# Side-chain changes in a minibinder against a hydrogenase maturation protease

The target is the hydrogenase maturation protease of a Terriglobia bacterium.

Target sequence: MEASTENDRVAIRVLGLGNEILADDAFGILAAREVEHAYGAQVEFRCSSSAGFGLLDDLLGATRLLVVDTIITGSAKPGTVYVFTSDQVDTAPGGSPHFLGLFEVVELARRLHLPVPEQTTIIAVEAADSTTAGGPIHPDVLSAIPEVVERAGQRLGIGSPGRIERYENGLPMASQNLLA

Starting binder sequence: HRRRRRRRRRRRRTEEELEELEDILAILNRLIDKDLKELGRQPDNPNNPEGLALIRDIRRLRRLERRVIRRFFR

In silico complex, binder last:
């Protein structure tokens, strides 16, 4: 009766990674919500603060998986957007404990005959500070959201979103809930 | 008592099955090594959430490794 016969696949999942109480480390979750907002019911949203193999349950059951997170390489300005795919990079670089080894986890799960995604993409944004508790996300990091949303649609193969307003100064411009 | 263990008619493992086990173990060991390396880069703060997540991940990976080995011998 309670058997989760897992034929319950979703076509597209966006998984936001991070920790909402740490400054820029909350960005992945926020940006993944903005992707869900922009593409609506086509996209299932999830978030997690787990690392590596601990993300297994969050990976399974999606046909196309987009992971959104931050990264600190020290080599680029905050807000720089990176896209990692399994066909281009065997390993994502270090700089994020959450998606470290994620493509290997997918490969492992596939060899174990689990329902892995057919496509896994990581969109990572260079962060300024992932260790300060309670702070706001850096404006330059927030300003990456429109690019994250656009690249998400391209990688996920979803058609044009309805209306996507640009984010200026890191804030969404489509503020239709701002009633005096 | 020793009830005759019904080993299912478990034929010797093929070279492909053994190779697959070795490939899986190699992936698991690479993941553990990556987590250990990243844990070593974490601050020495004992309540660091990122370090704790890595420690939990290492434990999960080692548990999976034991299960994979056990399954191979069944």
């Amino acid at each position: 009766m309670e058997a989760s016969t897992e034929n319950d696949r979703v076509a597209i999942r966006v998984l936001g990674l991070g920790n909402e109480i740490l400054a820029d480390d909350a960005f992945g979750i926020l940006a993944a919500r903005e992707v869900e907002h922009a593409y609506g019911a086509q996209v299932e949203f999830r978030c997690s603060s787990s690392a590596g193999f601990g993300l297994l349950d969050d990976l399974l059951g999606a046909t196309r998986l987009l992971v959104v997170d931050t990264i600190i390489t020290g080599s680029a300005k905050p807000g720089t957007v990176y896209v990692f795919t399994s066909d281009q990079v065997d390993t994502a670089p270090g700089g994020s404990p959450h998606f470290l080894g994620l493509f290997e986890v997918v490969e492992l799960a596939r060899r174990l005959h689990l329902p892995v995604p057919e496509q896994t993409t990581i969109i990572a944004v260079e962060a300024a500070d992932s260790t300060t508790a309670g702070g706001p996300i850096h404006p330059d990091v927030l300003s990456a959201i429109p690019e994250v949303v656009e690249r998400a649609g391209q990688r996920l193969g979803i058609g044009s979103p309805g209306r996507i307003e640009r984010y200026e100064n890191g804030l969404p411009m489509a503020s239709q809930n701002l009633l005096a | 008592h020793r009830r005759r263990r019904r080993r299912r008619r478990r034929r010797r493992r093929t070279e492909e099955e053994l190779e697959e086990l070795e490939d899986i173990l190699a992936i698991l060991n690479r993941l553990i090594d990556k987590d250990l390396k990243e844990l070593g880069r974490q601050p020495d703060n004992p309540n660091n959430p990122e370090g704790l997540a890595l420690i939990r991940d290492i434990r999960r990976l080692r548990r999976l490794e034991r299960r994979v080995i056990r399954r191979f011998f069944r």

Nothing here comes from a binding experiment: every structure and outcome is a prediction.

## The binder's helices along the target surface

Trial 1 makes the changes p.Asp23Trp and p.Ile24Phe in the starting binder, and the calculation strongly disfavors the pair. Both original residues lie in helix 1 and rest against target Arg111, with which the aspartate also forms a salt bridge. The variant cannot be placed reliably on the target. Adjacent aromatic rings may be too bulky here, although their effects cannot be separated. The starting design remains the current lead.

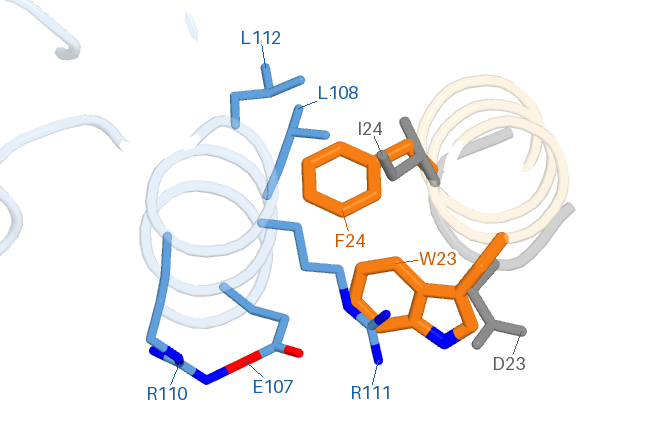
The changes p.Asp23Trp and p.Ile24Phe are overlaid on the earlier pose near target Leu108, Arg111 and Leu112, with old side chains gray, new ones orange and target residues blue. Each close-up shows one of several predicted models, with close polar atoms joined by dashes; the text counts only contacts that most of the models share.

Trial 2, combining p.Leu31Thr and p.Glu50Lys, is strongly disfavored. In helix 1, binder Leu31 covers target Gly101, Glu104 and Val105, whereas threonine only grazes Glu104. In helix 2, the lysine replaces a like-charge approach to target Asp25 with a salt bridge, and hydrogen-bonds to target Ser130 and the Ser96 backbone. The lost leucine packing plausibly outweighs these polar gains, though the lysine may carry its own cost.

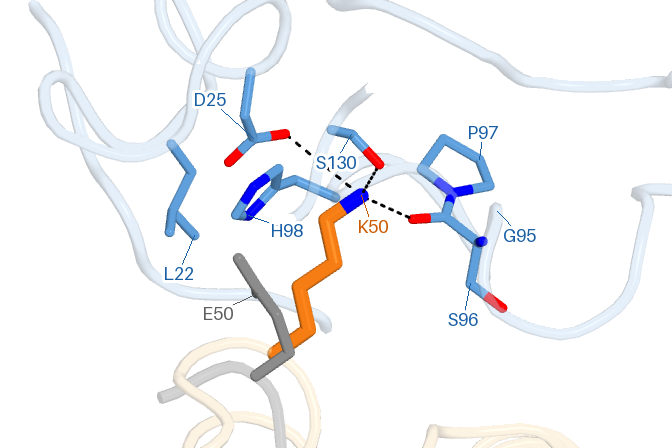
The change p.Glu50Lys is shown with target Asp25, Ser96, His98 and Ser130.

In trial 3, the calculation disfavors p.Leu28His. Binder Leu28, in helix 1, meets target Leu108, while histidine finds no lasting partner. A polar ring is probably a poor substitute in this leucine-to-leucine contact.

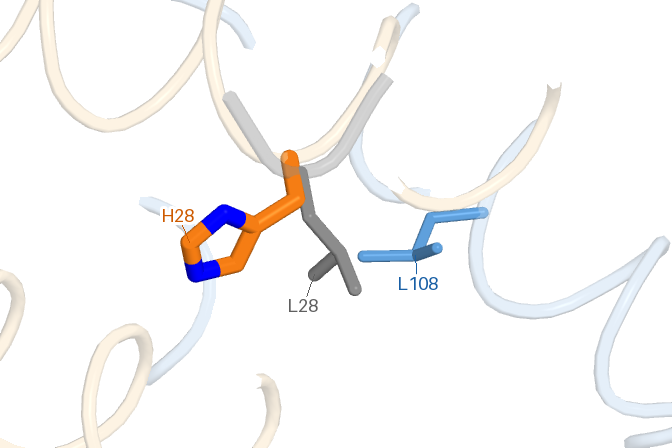
The change p.Leu28His appears beside target Leu108.

Trial 4 pairs p.Leu54Met with p.Asp57Glu in helix 2 and is disfavored. Methionine gives up the leucine's contact with target Pro97. Binder Asp57 hydrogen-bonds to the backbone of target Phe53 and Gly54, and the longer glutamate retains only the interactions with Phe53. Extra length may fit poorly so close to the target's main chain, but either change could be responsible.

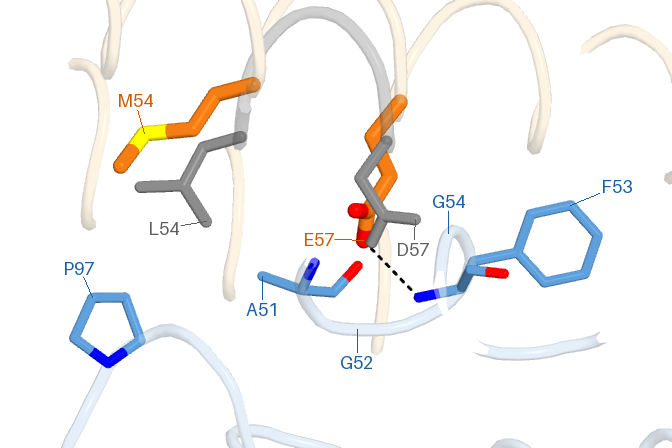
The changes p.Leu54Met and p.Asp57Glu are drawn with target Phe53, Gly54 and Pro97.

Trial 5 introduces p.Asp23Ile and p.Gly40Ala, a combination the calculation favors. Isoleucine still lies against target Arg111, so the aspartate's salt bridge appears dispensable. Binder position 40, also in helix 1, has no persistent target contact before or after. Elsewhere, binder Arg30 and Arg60 gain salt bridges to target Glu104 and Asp57, respectively, while binder Leu31 and Lys34 lose some packing. Both new residues generally suit a helix better than those they replace, which may contribute. Both changes are carried forward in the current lead.

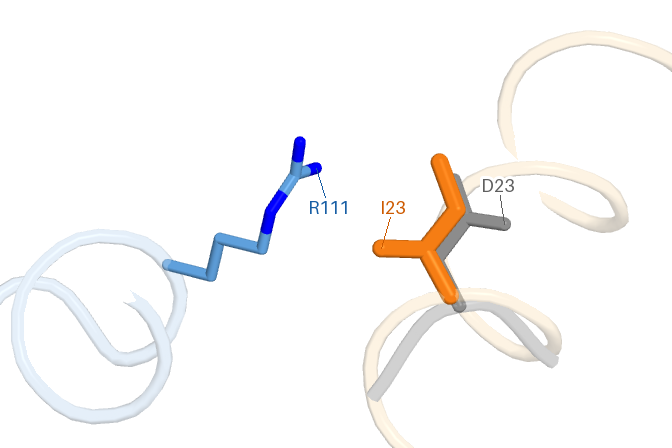
The change p.Asp23Ile is shown next to target Arg111.

## Target Phe53 and the neighboring helix

The changes in trial 6, p.Asp57Leu and p.Leu61Tyr, are strongly disfavored. Both new side chains still touch target Phe53, and the tyrosine hydrogen-bonds to its backbone. The bond to target Gly54 disappears, as does the salt bridge between binder Arg60 and target Asp57. Enlarging residues one helical turn apart may crowd this patch.

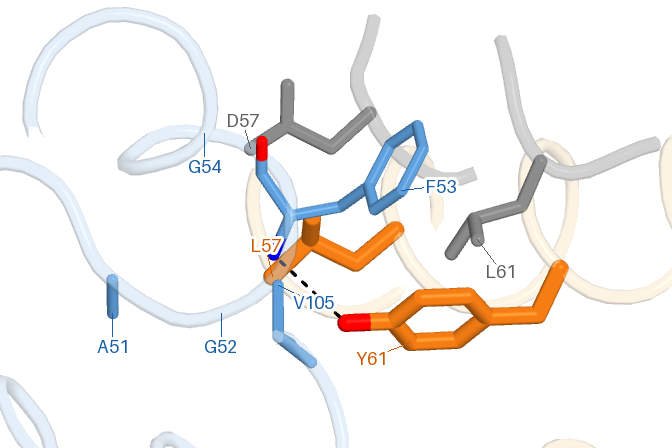
The changes p.Asp57Leu and p.Leu61Tyr appear with target Phe53, Gly54 and Val105.

Trial 7 tests p.Lys34Arg with p.Leu61Ser, and the calculation strongly disfavors the result. Arginine preserves the lysine's salt bridge to target Glu104 and adds contact with target Leu100. Serine still reaches target Phe53, but binder Asp57 loses its hold on target Phe53 and Gly54. The likelier cause is the serine, which offers an aromatic ring much less nonpolar surface than leucine does, although this trial does not isolate it.

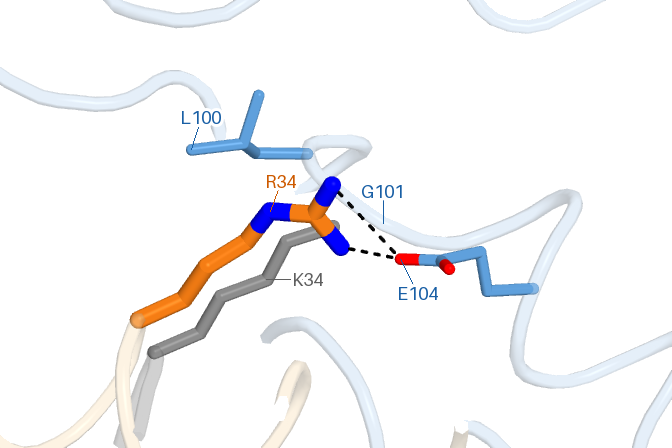
The change p.Lys34Arg is drawn with target Leu100, Gly101 and Glu104.

In trial 8, p.Leu64His alone is strongly disfavored. Binder Leu64, in helix 2, sits against target Leu112, and with histidine the model finds no dependable binding arrangement. This suggests that the site needs a hydrophobic side chain.

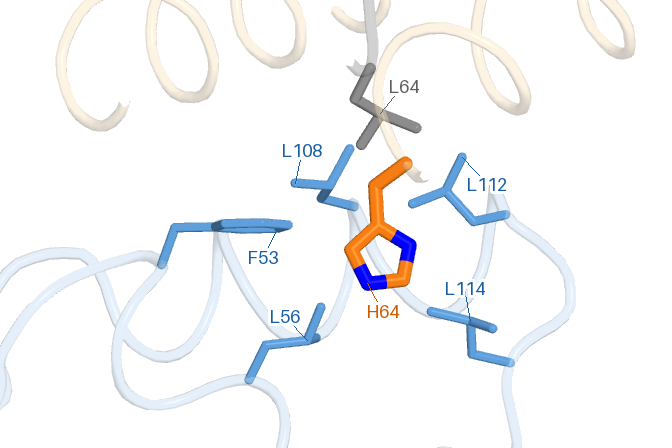
The change p.Leu64His is shown among target Phe53, Leu56, Leu108 and Leu112.

Trial 9 makes the change p.Asp57Ala, which is favored by the calculation. The binder's aspartate contacts target Phe53 and hydrogen-bonds to the backbone of target Gly54, whereas alanine only brushes these residues and target Ala51. On helix 1, binder Leu31 regains target Gly101 and Glu104, and binder Lys34 regains target Leu100, though binder Arg30 loses its salt bridge. A small neutral residue may let the helices settle better while avoiding the cost of partly burying a charge. The current lead now includes this change.

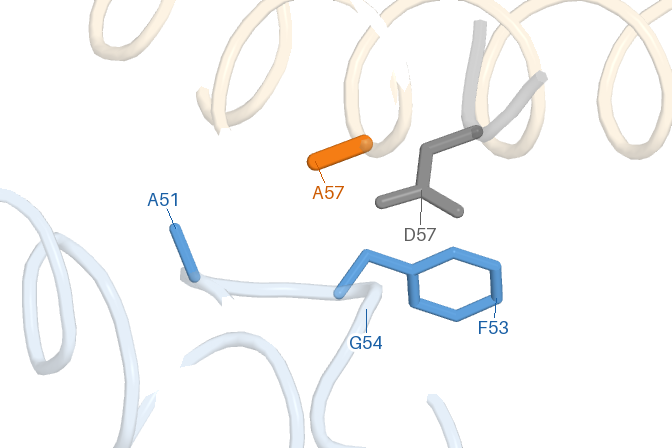
The change p.Asp57Ala appears opposite target Ala51, Phe53 and Gly54.

## The target loops around Ser50 and Pro97

For trial 10, the calculation strongly disfavors p.Pro43Val together with p.Ala53Tyr. Binder position 43 lies in a loop and makes no stable target contact with either residue. Binder Ala53, in helix 2, rests on target Ser50, while tyrosine instead hydrogen-bonds to target Ser49. Binder Glu38 and Glu50 both lose contact with target Pro97, and the former also leaves target Leu100. The large ring may push the binder away from that loop, and removing the proline could add to the penalty.

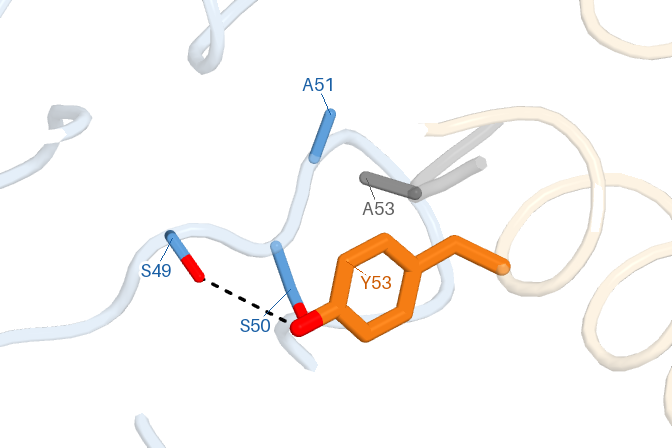
The change p.Ala53Tyr is drawn beside target Ser49, Ser50 and Ala51.

Trial 11 consists of p.Ala53Arg and is also strongly disfavored. Arginine exchanges the alanine's contact with target Ser50 for a glancing one with target Ser49. Binder Lys34 and Glu38 lose their packing on the target loop bearing Pro97 and Leu100. The similar losses with tyrosine and arginine suggest that binder position 53 has little spare room.

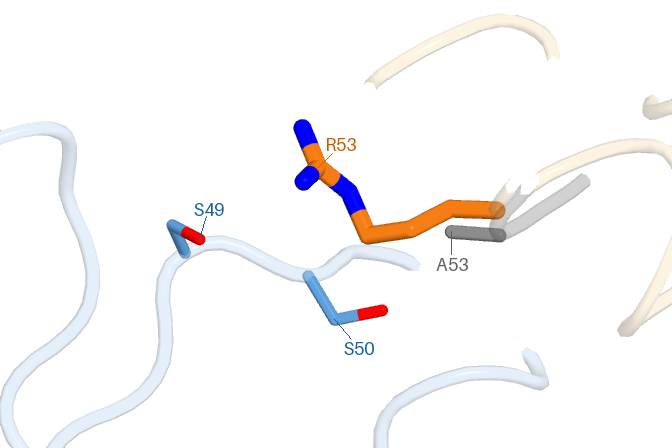
The change p.Ala53Arg is shown near target Ser49 and Ser50, with the old binder overlaid on the new pose.

In trial 12, p.Glu50Asp is neither favored nor disfavored, and the current lead is unchanged. Like the glutamate, aspartate touches target Pro97, hydrogen-bonds to target His98 and sits near the like charge of target Asp25. Packing against target His98 is lost, apparently at little cost.

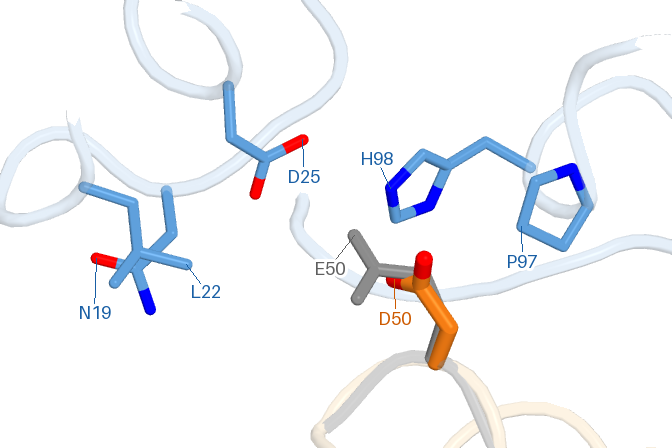
The change p.Glu50Asp appears with target Asp25, Pro97 and His98.

Trial 13 combines p.Leu54Glu and p.Ala57Val, and the calculation disfavors them. In the current lead, binder Leu54 contacts target Ala51, but glutamate holds no steady contact. Valine meets target Phe53 more fully than alanine does, yet binder Leu31 and Lys34 lose the packing they recover in trial 9. That pattern is consistent with limited space at binder position 57, although losing the leucine could matter as much.

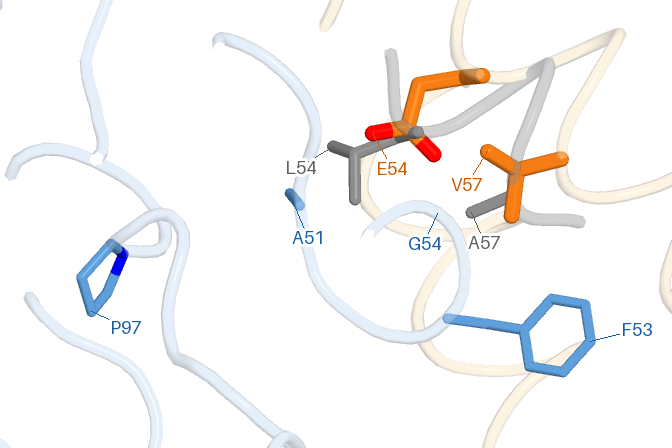
The changes p.Leu54Glu and p.Ala57Val are drawn with target Ala51, Phe53, Gly54 and Pro97.

With p.Ile24Leu and p.Glu50Thr, trial 14 comes out about level with the current lead, and neither change is kept. Leucine maintains contact with target Arg111 and also reaches target Leu112. Threonine stays against target Pro97, shedding both the like-charge approach to target Asp25 and the hydrogen bond to target His98. Binder Pro49 gains contact with target Leu22. These effects may each be small, or they may cancel.

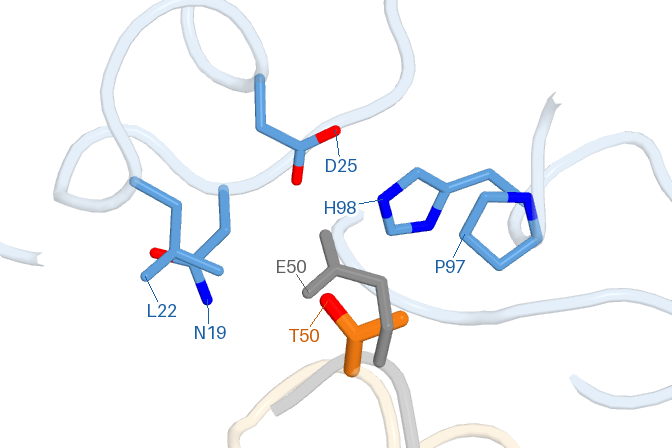
The change p.Glu50Thr is shown near target Leu22, Asp25, Pro97 and His98.

## Target Arg111 and Leu112

Trial 15 introduces p.Glu20Met, which the calculation strongly disfavors. Binder Glu20, in helix 1, forms a salt bridge with target Arg111, and the methionine variant has no trustworthy placement. With binder position 23 already neutral, the glutamate may supply an important countercharge for this arginine.

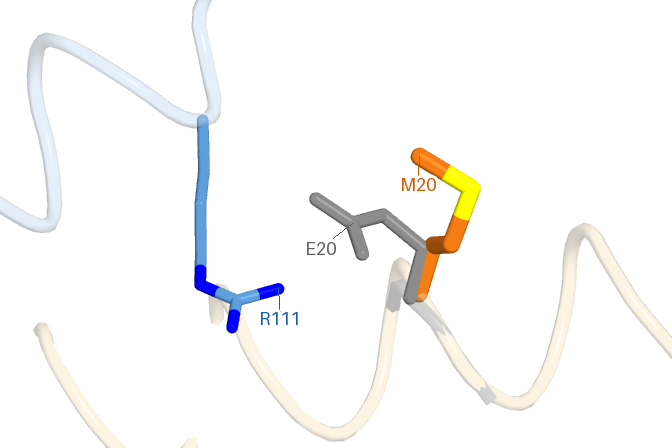
The change p.Glu20Met is overlaid on the earlier pose beside target Arg111.

In trial 16, p.Leu64Asp is strongly disfavored. Binder Leu64 contacts target Phe53 and Leu112 in the current lead, while the aspartate variant yields no reliable complex. Burying a short, charged side chain against these residues is probably costly, in line with the histidine result at the same position.

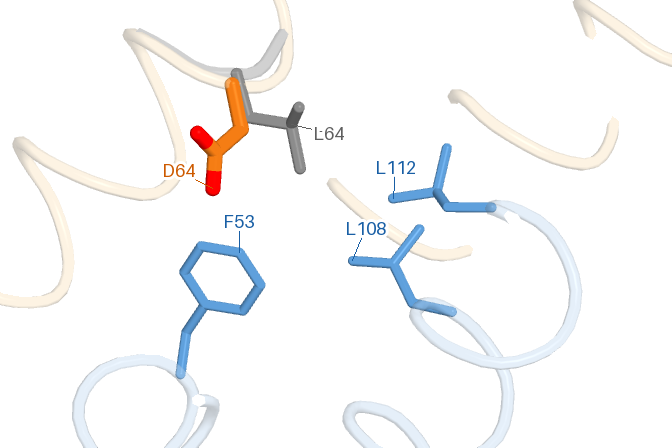
The change p.Leu64Asp is overlaid on the earlier pose among target Phe53, Leu108 and Leu112.

## The interface as a whole

The best design overall comes from trial 9 and carries p.Asp23Ile, p.Gly40Ala and p.Asp57Ala. The calculation strongly favors it over the starting binder and predicts its interface with confidence.

Final binder sequence: HRRRRRRRRRRRRTEEELEELEIILAILNRLIDKDLKELARQPDNPNNPEGLALIRAIRRLRRLERRVIRRFFR

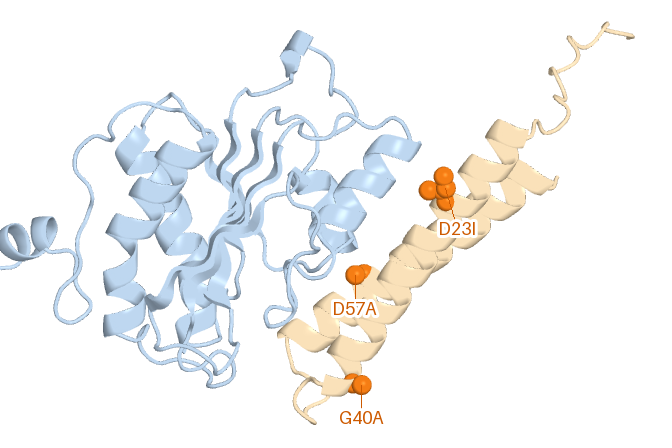
The final complex is shown with the target pale blue, the binder pale orange and the side chains that differ from the start as orange spheres.

The predictions favor a binder that presents aliphatic side chains from both helices. Binder Leu64 against target Phe53 and Leu112, and binder Leu28 against target Leu108, have the most direct support. Leucines at binder positions 31, 54 and 61 also appear useful, though that evidence comes from paired changes. Alongside this hydrophobic face, the predictions favor keeping binder Glu20 opposite target Arg111, while isoleucine can serve at binder position 23. Binder Lys34 provides a countercharge to target Glu104, but its contribution is not isolated.

Where helix 2 passes target residues 49 to 54, alanine is the preferred residue among those tried at binder positions 53 and 57. Binder position 50 is more permissive, accepting aspartate, or threonine when paired with p.Ile24Leu.

The calculation disfavors polar or charged replacements for the interface leucines, bulky residues at binder position 53, and aromatic rings at binder positions 23 and 24 together. New hydrogen bonds or salt bridges do not by themselves signal better predicted binding, particularly when hydrophobic packing is lost in the same variant.